The target is a predicted transcriptional regulator from Empedobacter, and the sequence shown may be just one domain of it.

Target sequence: MTLGQKIRELREQAGLKQRELAYQLGIGEGFLSKVENDQKPLKREDLTKLNELFKTPIEELESLWLANKVYSIVRDEETALSALKVAEEQITYNTLRNGK

Starting minibinder sequence: DEEEEEEEEREEEERRKRIKFWKRAIRYLREMVREEREKGGKKGGDGEKKGGKRRDFAREIKLAIKIYKILMKALKGDD

Folding the sequences together gives this model.
């Protein structure tokens, strides 16, 4: 599930039209439509508005936002899954060392 | 001193929250990649690359570095 798909799911479960959610977010209805279809990125700062509107944990929204951002880089790469494993191991290693 | 221990515990807790953040993001990302491959058919579905995985090592590392940089930037809160 992408961030755009998550936003559409939350909006539909709340019974909101795209126009109504766009108004709540302070963006254009056409822009929201593209965000829901993963054609335009939602700003990280707008995630707090989604958290407040739908009570979805902010950590989940930020993780989806980050995943969406990286997905555009890796989606056409056959090595994507193995590269992700390497990156995961490197971040884990560096995060533990940065405690020093 | 108790005050120093509380600060270190607070810092360690924040670090663990950051680790959970990127681990969750990587999990979502793996799911997105796997779903795309399933919908796109088996073109890269046999991506085990039996006997071929080592050929793409340089490409894999370049991609891993790009992913790592984006994830580290997000962990620092630079966005």
């Amino acid at each position: 599930m992408t961030l755009g798909q998550k936003i559409r799911e939350l909006r539909e479960q709340a019974g909101l039209k795209q126009r109504e959610l766009a108004y709540q977010l302070g963006i254009g209805e056409g822009f929201l439509s593209k965000v829901e279809n993963d054609q335009k990125p939602l700003k990280r700062e707008d995630l707090t508005k989604l958290n407040e509107l739908f009570k979805t944990p902010i950590e989940e929204l930020e993780s989806l936002w980050l995943a969406n951002k990286v997905y555009s880089i890796v989606r056409d790469e056959e090595t994507a899954l193995s590269a992700l494993k390497v990156a995961e191991e490197q971040i884990t290693y560096n995060t533990l060392r940065n405690g020093k | 001193d108790e005050e120093e221990e509380e600060e270190e515990e607070r810092e360690e807790e924040e670090r663990r929250k950051r680790i959970k953040f990127w681990k969750r993001a990587i999990r979502y990302l793996r799911e997105m990649v796997r779903e795309e491959r399933e919908k796109g058919g088996k073109k890269g579905g046999d991506g085990e690359k039996k006997g071929g995985k080592r050929r793409d090592f340089a490409r894999e590392i370049k991609l891993a570095i790009k992913i790592y940089k984006i994830l580290m930037k997000a962990l620092k809160g630079d966005d």

All structures here are models, so every effect on binding is a prediction rather than a measurement.

## Candidate 1: A25T and Y68F

What happens when one binder position gains a hydroxyl group and another loses one? A25T replaces an alanine lying against the target's Ser63 and Leu66. Y68F alters a tyrosine that touches the target's Gln90 and Ile91 and hydrogen-bonds to Asn94.

The pair is predicted to be tolerated, with no clear gain, so the starting design stays as the parent sequence. Thr25 hydrogen-bonds to the target's Ser63 and reaches Ala67, while Phe68 keeps its neighbors but loses its hydrogen bond. The effects may cancel, or both may be small.

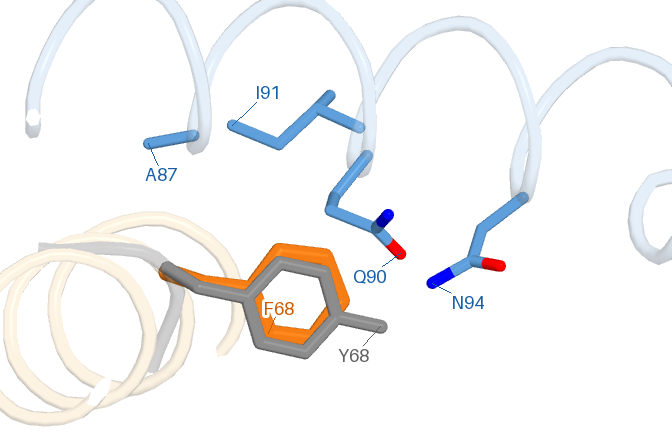
Y68F near the target's Gln90, Ile91 and Asn94, with the old side chain in gray, the new one in orange and target residues in blue. These views use one predicted model apiece and draw its polar contacts as dashes; the description keeps to bonds found in a majority of the models.

## Candidate 2: R15K and Y28N

How does the binder respond to shorter side chains on its first helix? R15K changes an arginine beside the target's Thr95 and Gly99, and Y28N changes a tyrosine covering the target's Ser63 and Leu64.

This candidate underperforms badly in silico, and its position on the target is too uncertain to read contacts from. Lysine keeps the charge, whereas asparagine gives up a broad aromatic surface. That makes Y28N a plausible cause, though the edits are not separated.

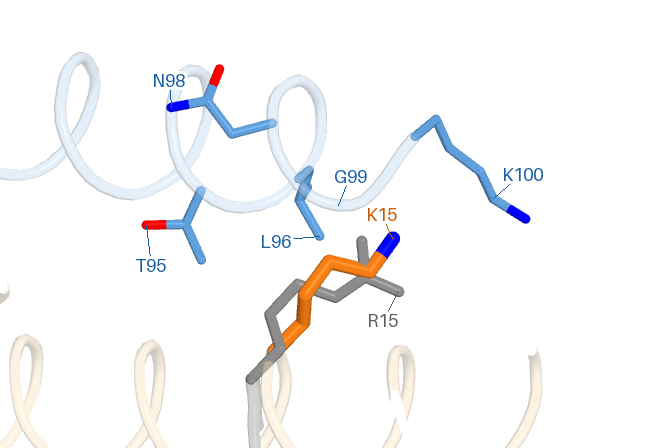
R15K beside the target's Thr95, Gly99 and their neighbors.

## Candidate 3: R15V and F21Y

What do R15V and F21Y do together? The first removes the charged side chain near the target's Thr95 and Gly99. The second adds a hydroxyl to the binder's Phe21, which rests on the target's Glu62, Ser63 and Leu66 and makes a backbone hydrogen bond with Ser63.

The edits are predicted to weaken binding, and no reliable bound arrangement emerges. Valine has a short reach and is a poorer helix former than arginine, and the new hydroxyl may lack a partner, but either explanation is conjecture.

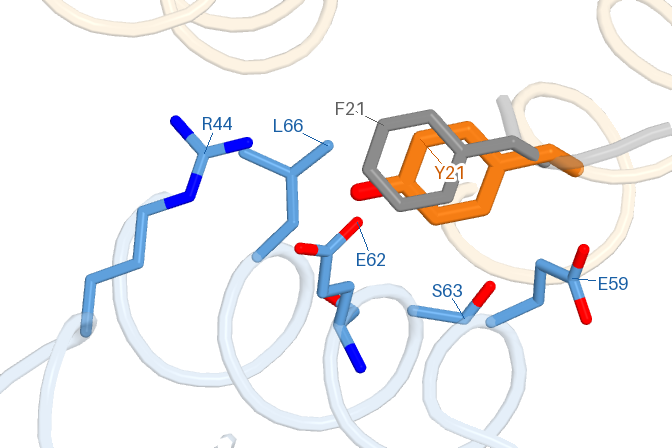
F21Y with the target's Glu62, Ser63 and Leu66.

## Candidate 4: K20R, E60A and Y68F

Where do K20R, E60A and Y68F take the design? The binder's Lys20 has no lasting target contact, its Glu60 touches the target's Thr79, Ser82 and Ala83 with a hydrogen bond to Ser82, and its Tyr68 bonds to the target's Asn94.

Expect a weaker binder, again without a dependable model of the complex. Two hydrogen-bonding groups disappear at once, which might matter, but no single edit can be blamed.

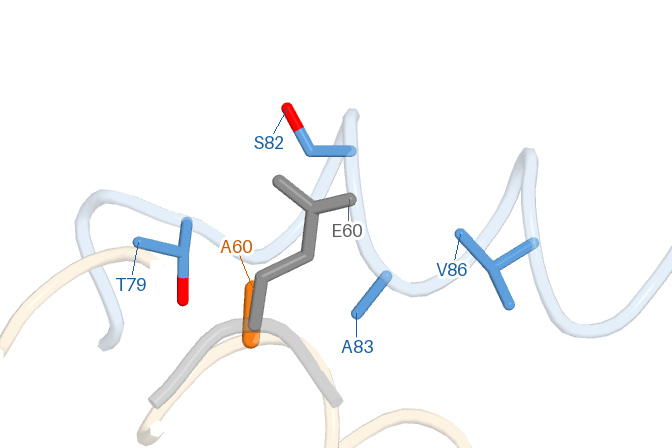
E60A facing the target's Thr79, Ser82, Ala83 and Val86.

## Candidate 5: K17R and A25T

What follows when A25T, next to the target's Ser63 and Leu66, is paired with K17R, at a binder lysine that has no regular contact?

Affinity is expected to stay about level, and neither edit is kept. Arg17 forms a salt bridge with the target's Glu59, and Thr25 again bonds to Ser63. Such polar contacts may earn little because these groups already interact well with water.

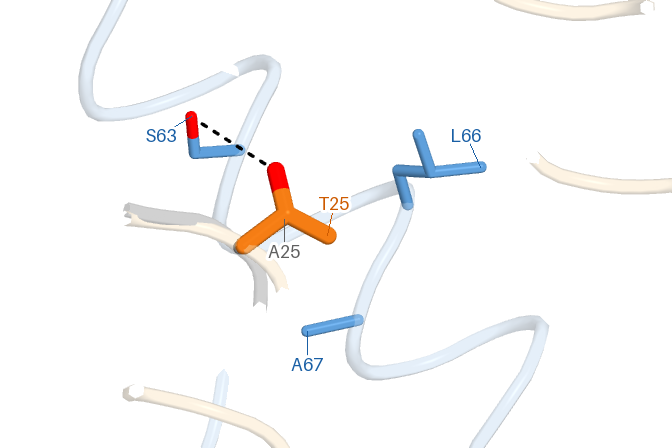
A25T among the target's Ser63, Leu66 and Ala67.

## Candidate 6: A25T and Y28N

How do A25T and Y28N behave one helical turn apart? Both old residues touch the target's Ser63, with the alanine also meeting Leu66 and the tyrosine Leu64.

In silico the candidate matches the parent sequence, which stays in place. Thr25 and Asn28 both hydrogen-bond to the target's Ser63, and Thr25 takes over the backbone bond that the binder's Phe21 loses. The threonine may compensate for the missing ring, although candidate 2's loss could also owe something to R15K.

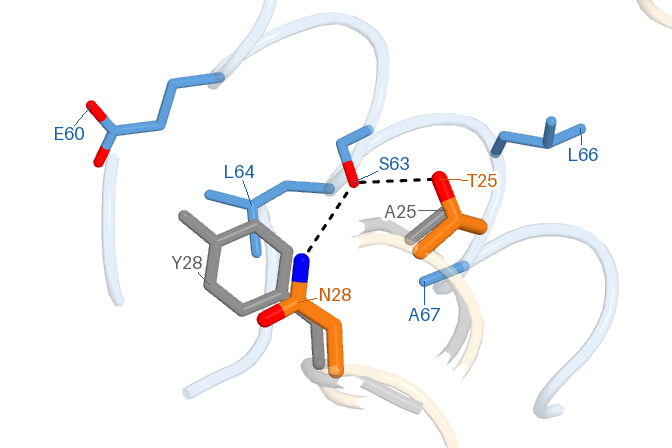
A25T and Y28N around the target's Ser63, Leu64, Leu66 and Ala67.

## Candidate 7: W22T and D56N

How much does the binder's tryptophan matter? W22T removes a ring spread over the target's Glu88, Ile91 and Thr92, while D56N neutralizes an aspartate that grazes the target's Thr79.

Both together are predicted to be tolerated, and the parent sequence is unchanged. Thr22 only brushes the target's Ile91 and Asn56 stays peripheral, while the binder's Lys23 gains a hydrogen bond to the target's Thr92. Despite its size, the tryptophan seems dispensable in this combination.

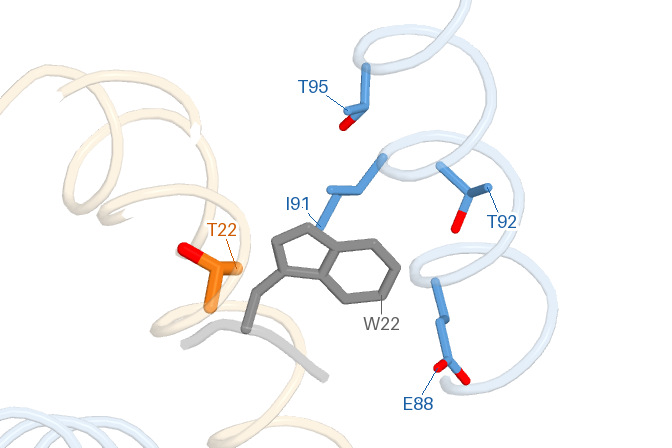
W22T near the target's Glu88, Ile91, Thr92 and Thr95.

## Candidate 8: R24Y and A25W

What comes of placing two aromatic rings side by side? R24Y replaces an arginine touching the target's Ser63, and A25W replaces the alanine against Ser63 and Leu66.

The change is predicted to be severely damaging, and the binder cannot be placed with confidence. Position 25 accepts alanine or threonine, so tryptophan probably overfills the space, though R24Y may contribute.

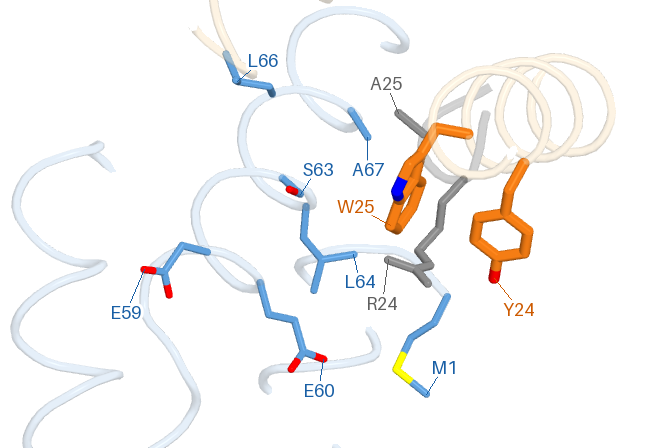
A25W and R24Y by the target's Glu60, Ser63, Leu66 and Ala67.

## Candidate 9: I67Q and D79S

What is the effect of I67Q and D79S? The binder's Ile67 sits among the target's Val70, Val74, Ala83, Leu84 and Ala87, and its terminal Asp79 just grazes the target's Trp65.

This pair is expected to reduce affinity sharply, leaving no trustworthy bound model. I67Q is the likelier cause, because a polar amide in that hydrophobic pocket would give up water and find few partners.

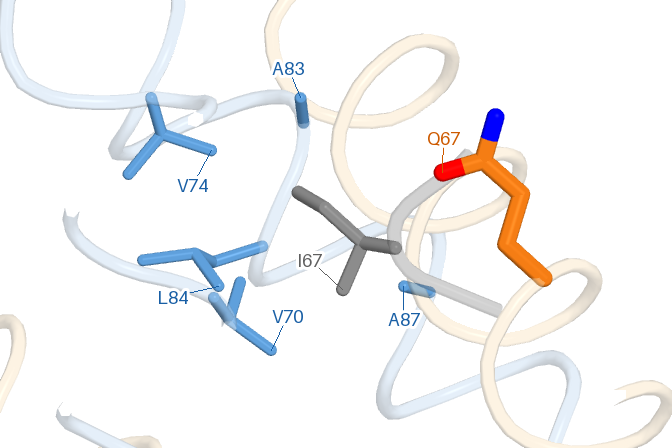
I67Q, laid onto the earlier design's pose, among the target's Val70, Val74, Ala83, Leu84 and Ala87.

## Candidate 10: G51A and D78M

Do residues away from the interface count? G51A and D78M both fall in the binder's second helix, where neither old residue holds a steady target contact.

The candidate outperforms in silico and becomes the parent sequence, carrying both edits forward. Ala51 stays clear of the target, Met78 lightly touches the target's Arg44, and the binder's Ile70 now meets the target's Lys69. These contacts explain little. Alanine and methionine favor helices more than glycine and aspartate do, so a steadier helix is one possibility.

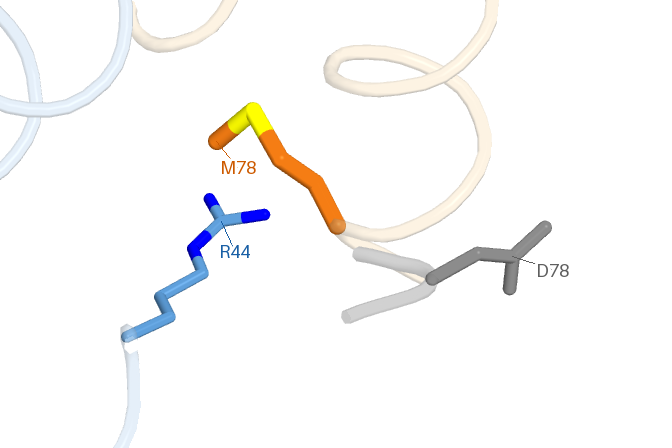
D78M near the target's Arg44, with the old binder laid onto the new pose.

## Candidate 11: D1S, L29A and E60A

What does trimming side chains do? D1S changes the binder's free end, which has no steady contact. L29A shortens a leucine touching the target's Ala67, Val70, Tyr71 and Leu84, and E60A removes the glutamate bonded to the target's Ser82.

The trio is predicted to strengthen binding, and all three edits enter the parent sequence. Ala29 keeps its neighbors except Tyr71, Ala60 still meets Thr79 and Ser82, and the binder's Tyr28 reaches the target's Ala67. Smaller residues may let the helices settle more comfortably, even though the binder's Glu36 and Arg59 lose polar links. Credit cannot be divided, especially as E60A also featured in candidate 4.

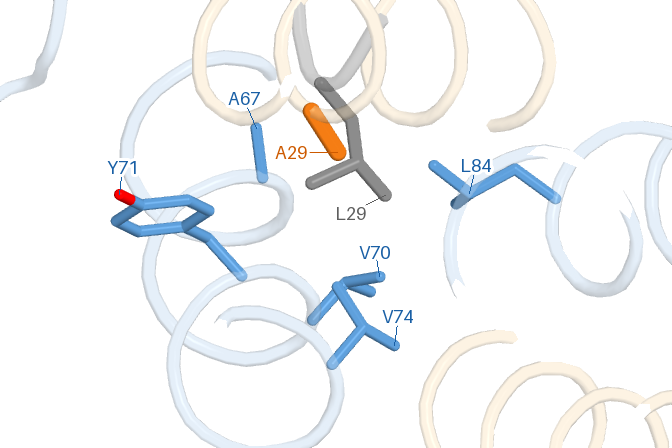
L29A facing the target's Ala67, Val70, Tyr71, Val74 and Leu84.

## Candidate 12: Y28N and A74E

How does the updated parent sequence take Y28N and A74E? Its Tyr28 covers the target's Ser63, Leu64 and Ala67, and its Ala74 touches the target's Leu66 and makes a backbone hydrogen bond with Arg44.

A far weaker binder is expected. Glu74 gains a salt bridge to the target's Lys69 but loses the Arg44 bond. Asn28 bonds to Ser63 but no longer reaches Ala67, and the binder's Phe21 loses its backbone bond. The new polar links probably cannot repay these losses, and a charge beside the target's Leu66 may add to the cost.

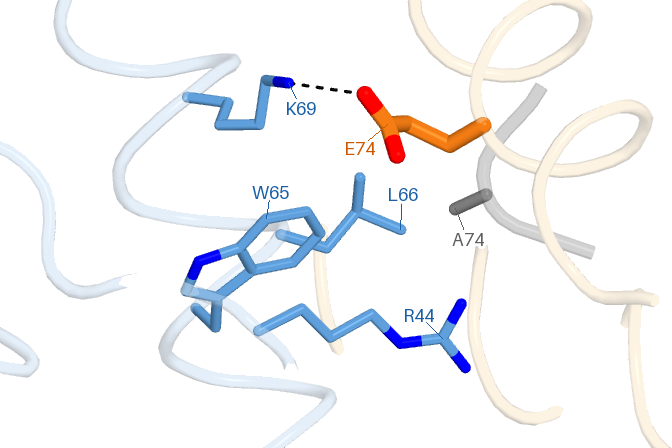
A74E among the target's Arg44, Trp65, Leu66 and Lys69.

## Candidate 13: R15K and Y28N

How do R15K and Y28N fare in this newer background? The binder's Arg15 lies by the target's Thr95 and Gly99, and its Tyr28 spans the target's Ser63, Leu64 and Ala67.

They are predicted to weaken binding, though by less than before. Lys15 only skims the target's Thr95 and Asn98, while Asn28 bonds to Ser63 and lets go of Leu64 and Ala67. The binder's Ala25 and Ala29 also lose contacts, suggesting a looser fit along the helix.

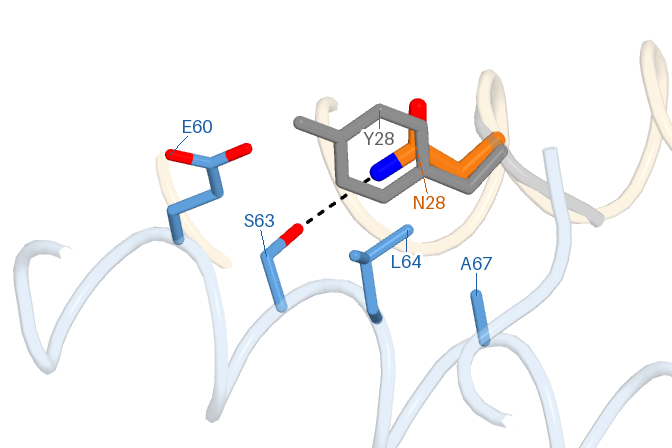
Y28N beside the target's Glu60, Ser63, Leu64 and Ala67.

## Candidate 14: F21L, I26T and R30K

What do F21L, I26T and R30K add up to? The binder's Phe21 lies on the target's Glu62, Ser63 and Leu66, its Ile26 touches the target's Leu84, Ala87 and Glu88, and its Arg30 forms a salt bridge with that glutamate.

The combination underperforms in silico. Lys30 preserves the salt bridge, but Leu21 lacks the backbone bond to Ser63 and Thr26 loses Ala87. Reduced hydrophobic coverage is a reasonable explanation, with no one edit isolated.

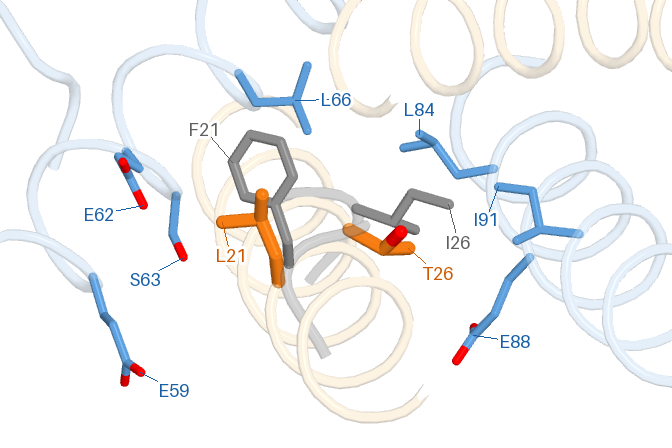
F21L and I26T with the target's Ser63, Leu66, Leu84, Glu88 and nearby residues.

## Candidate 15: I61Q and G77A

What results from I61Q and G77A on the second helix? The binder's Ile61 touches the target's Val86, while its Gly77 has no stable contact.

The edits are expected to enhance affinity, and both join the parent sequence. Gln61 leaves the interface, Ala77 grazes the target's Arg44, and the binder's Leu63 gains the target's Ile73. The contacts alone do not account for the gain. Replacing glycine may firm up the helix, and glutamine may suit a fairly exposed site.

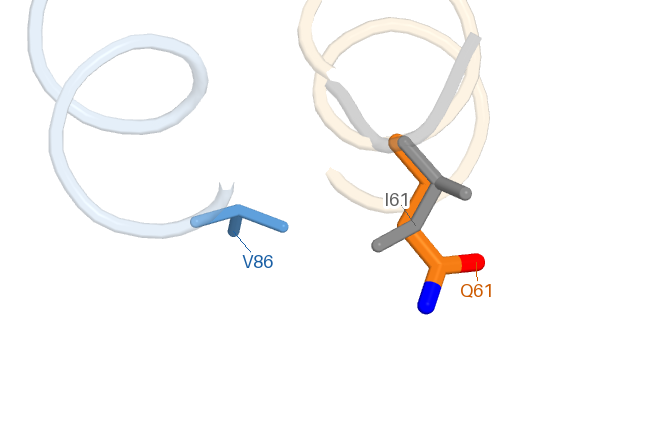
I61Q next to the target's Val86.

## Candidate 16: Y28N and Y68F

What if two interface tyrosines change together? Y28N removes the ring over the target's Ser63 and Leu64, and Y68F removes the hydroxyl bonded to the target's Asn94.

Binding is predicted to weaken greatly. Asn28 bonds to Ser63, the binder's Phe21 again loses its backbone bond, and Phe68 gains the target's Ala87 but gives up Asn94. Since Y68F was tolerated in candidate 1, and Y28N only alongside A25T, the lost ring is the stronger suspect.

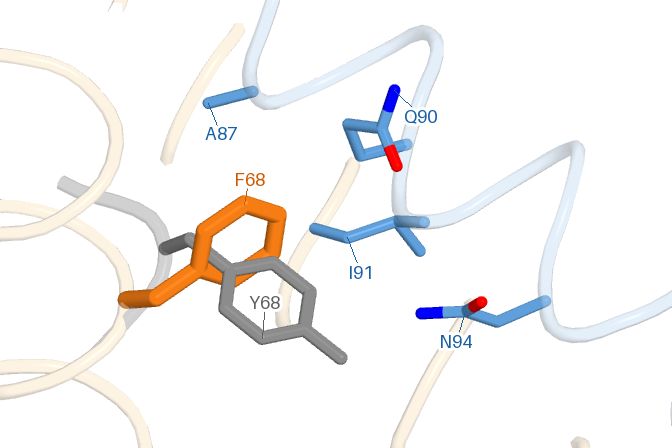
Y68F with the target's Ala87, Gln90, Ile91 and Asn94.

## What the predictions favor

The best design is candidate 15, carrying D1S, L29A, G51A, E60A, I61Q, G77A and D78M. It far outperforms the starting design in silico, and its interface is modeled with confidence.

Final sequence: SEEEEEEEEREEEERRKRIKFWKRAIRYAREMVREEREKGGKKGGDGEKKAGKRRDFARAQKLAIKIYKILMKALKAMD

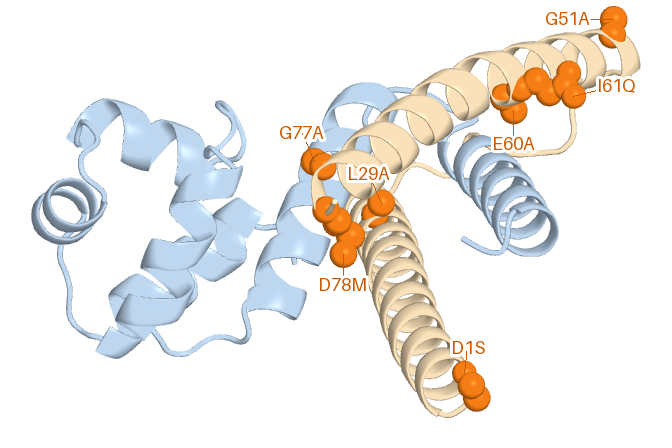
The final complex, with the target in pale blue, the binder in pale orange and side chains that differ from the start as orange spheres.

The predictions favor two helices laid over the target's hydrophobic surface from Leu66 to Ile91. On the binder's first helix, they favor phenylalanine at 21 and tyrosine at 28 around the target's Ser63, a small residue at 25 between them, isoleucine at 26 and alanine at 29. On the second, they favor a hydrophobic residue at 67 for the pocket around the target's Val70 and Leu84, flanked by Leu63, Ile70 and Leu71, with alanine at 60 and 74. The binder's Arg30 and Tyr68 keep polar links to the target's Glu88 and Asn94. Toward the ends of the second helix, helix-friendly residues look preferable to glycine.

Because edits came in groups, the cautions are inferences. The models argue against bulk at binder position 25, a polar side chain at 67, an acid at 74, and removal of the ring at 28 without compensation. Extra hydrogen bonds and salt bridges alone are not predicted to make a stronger binder.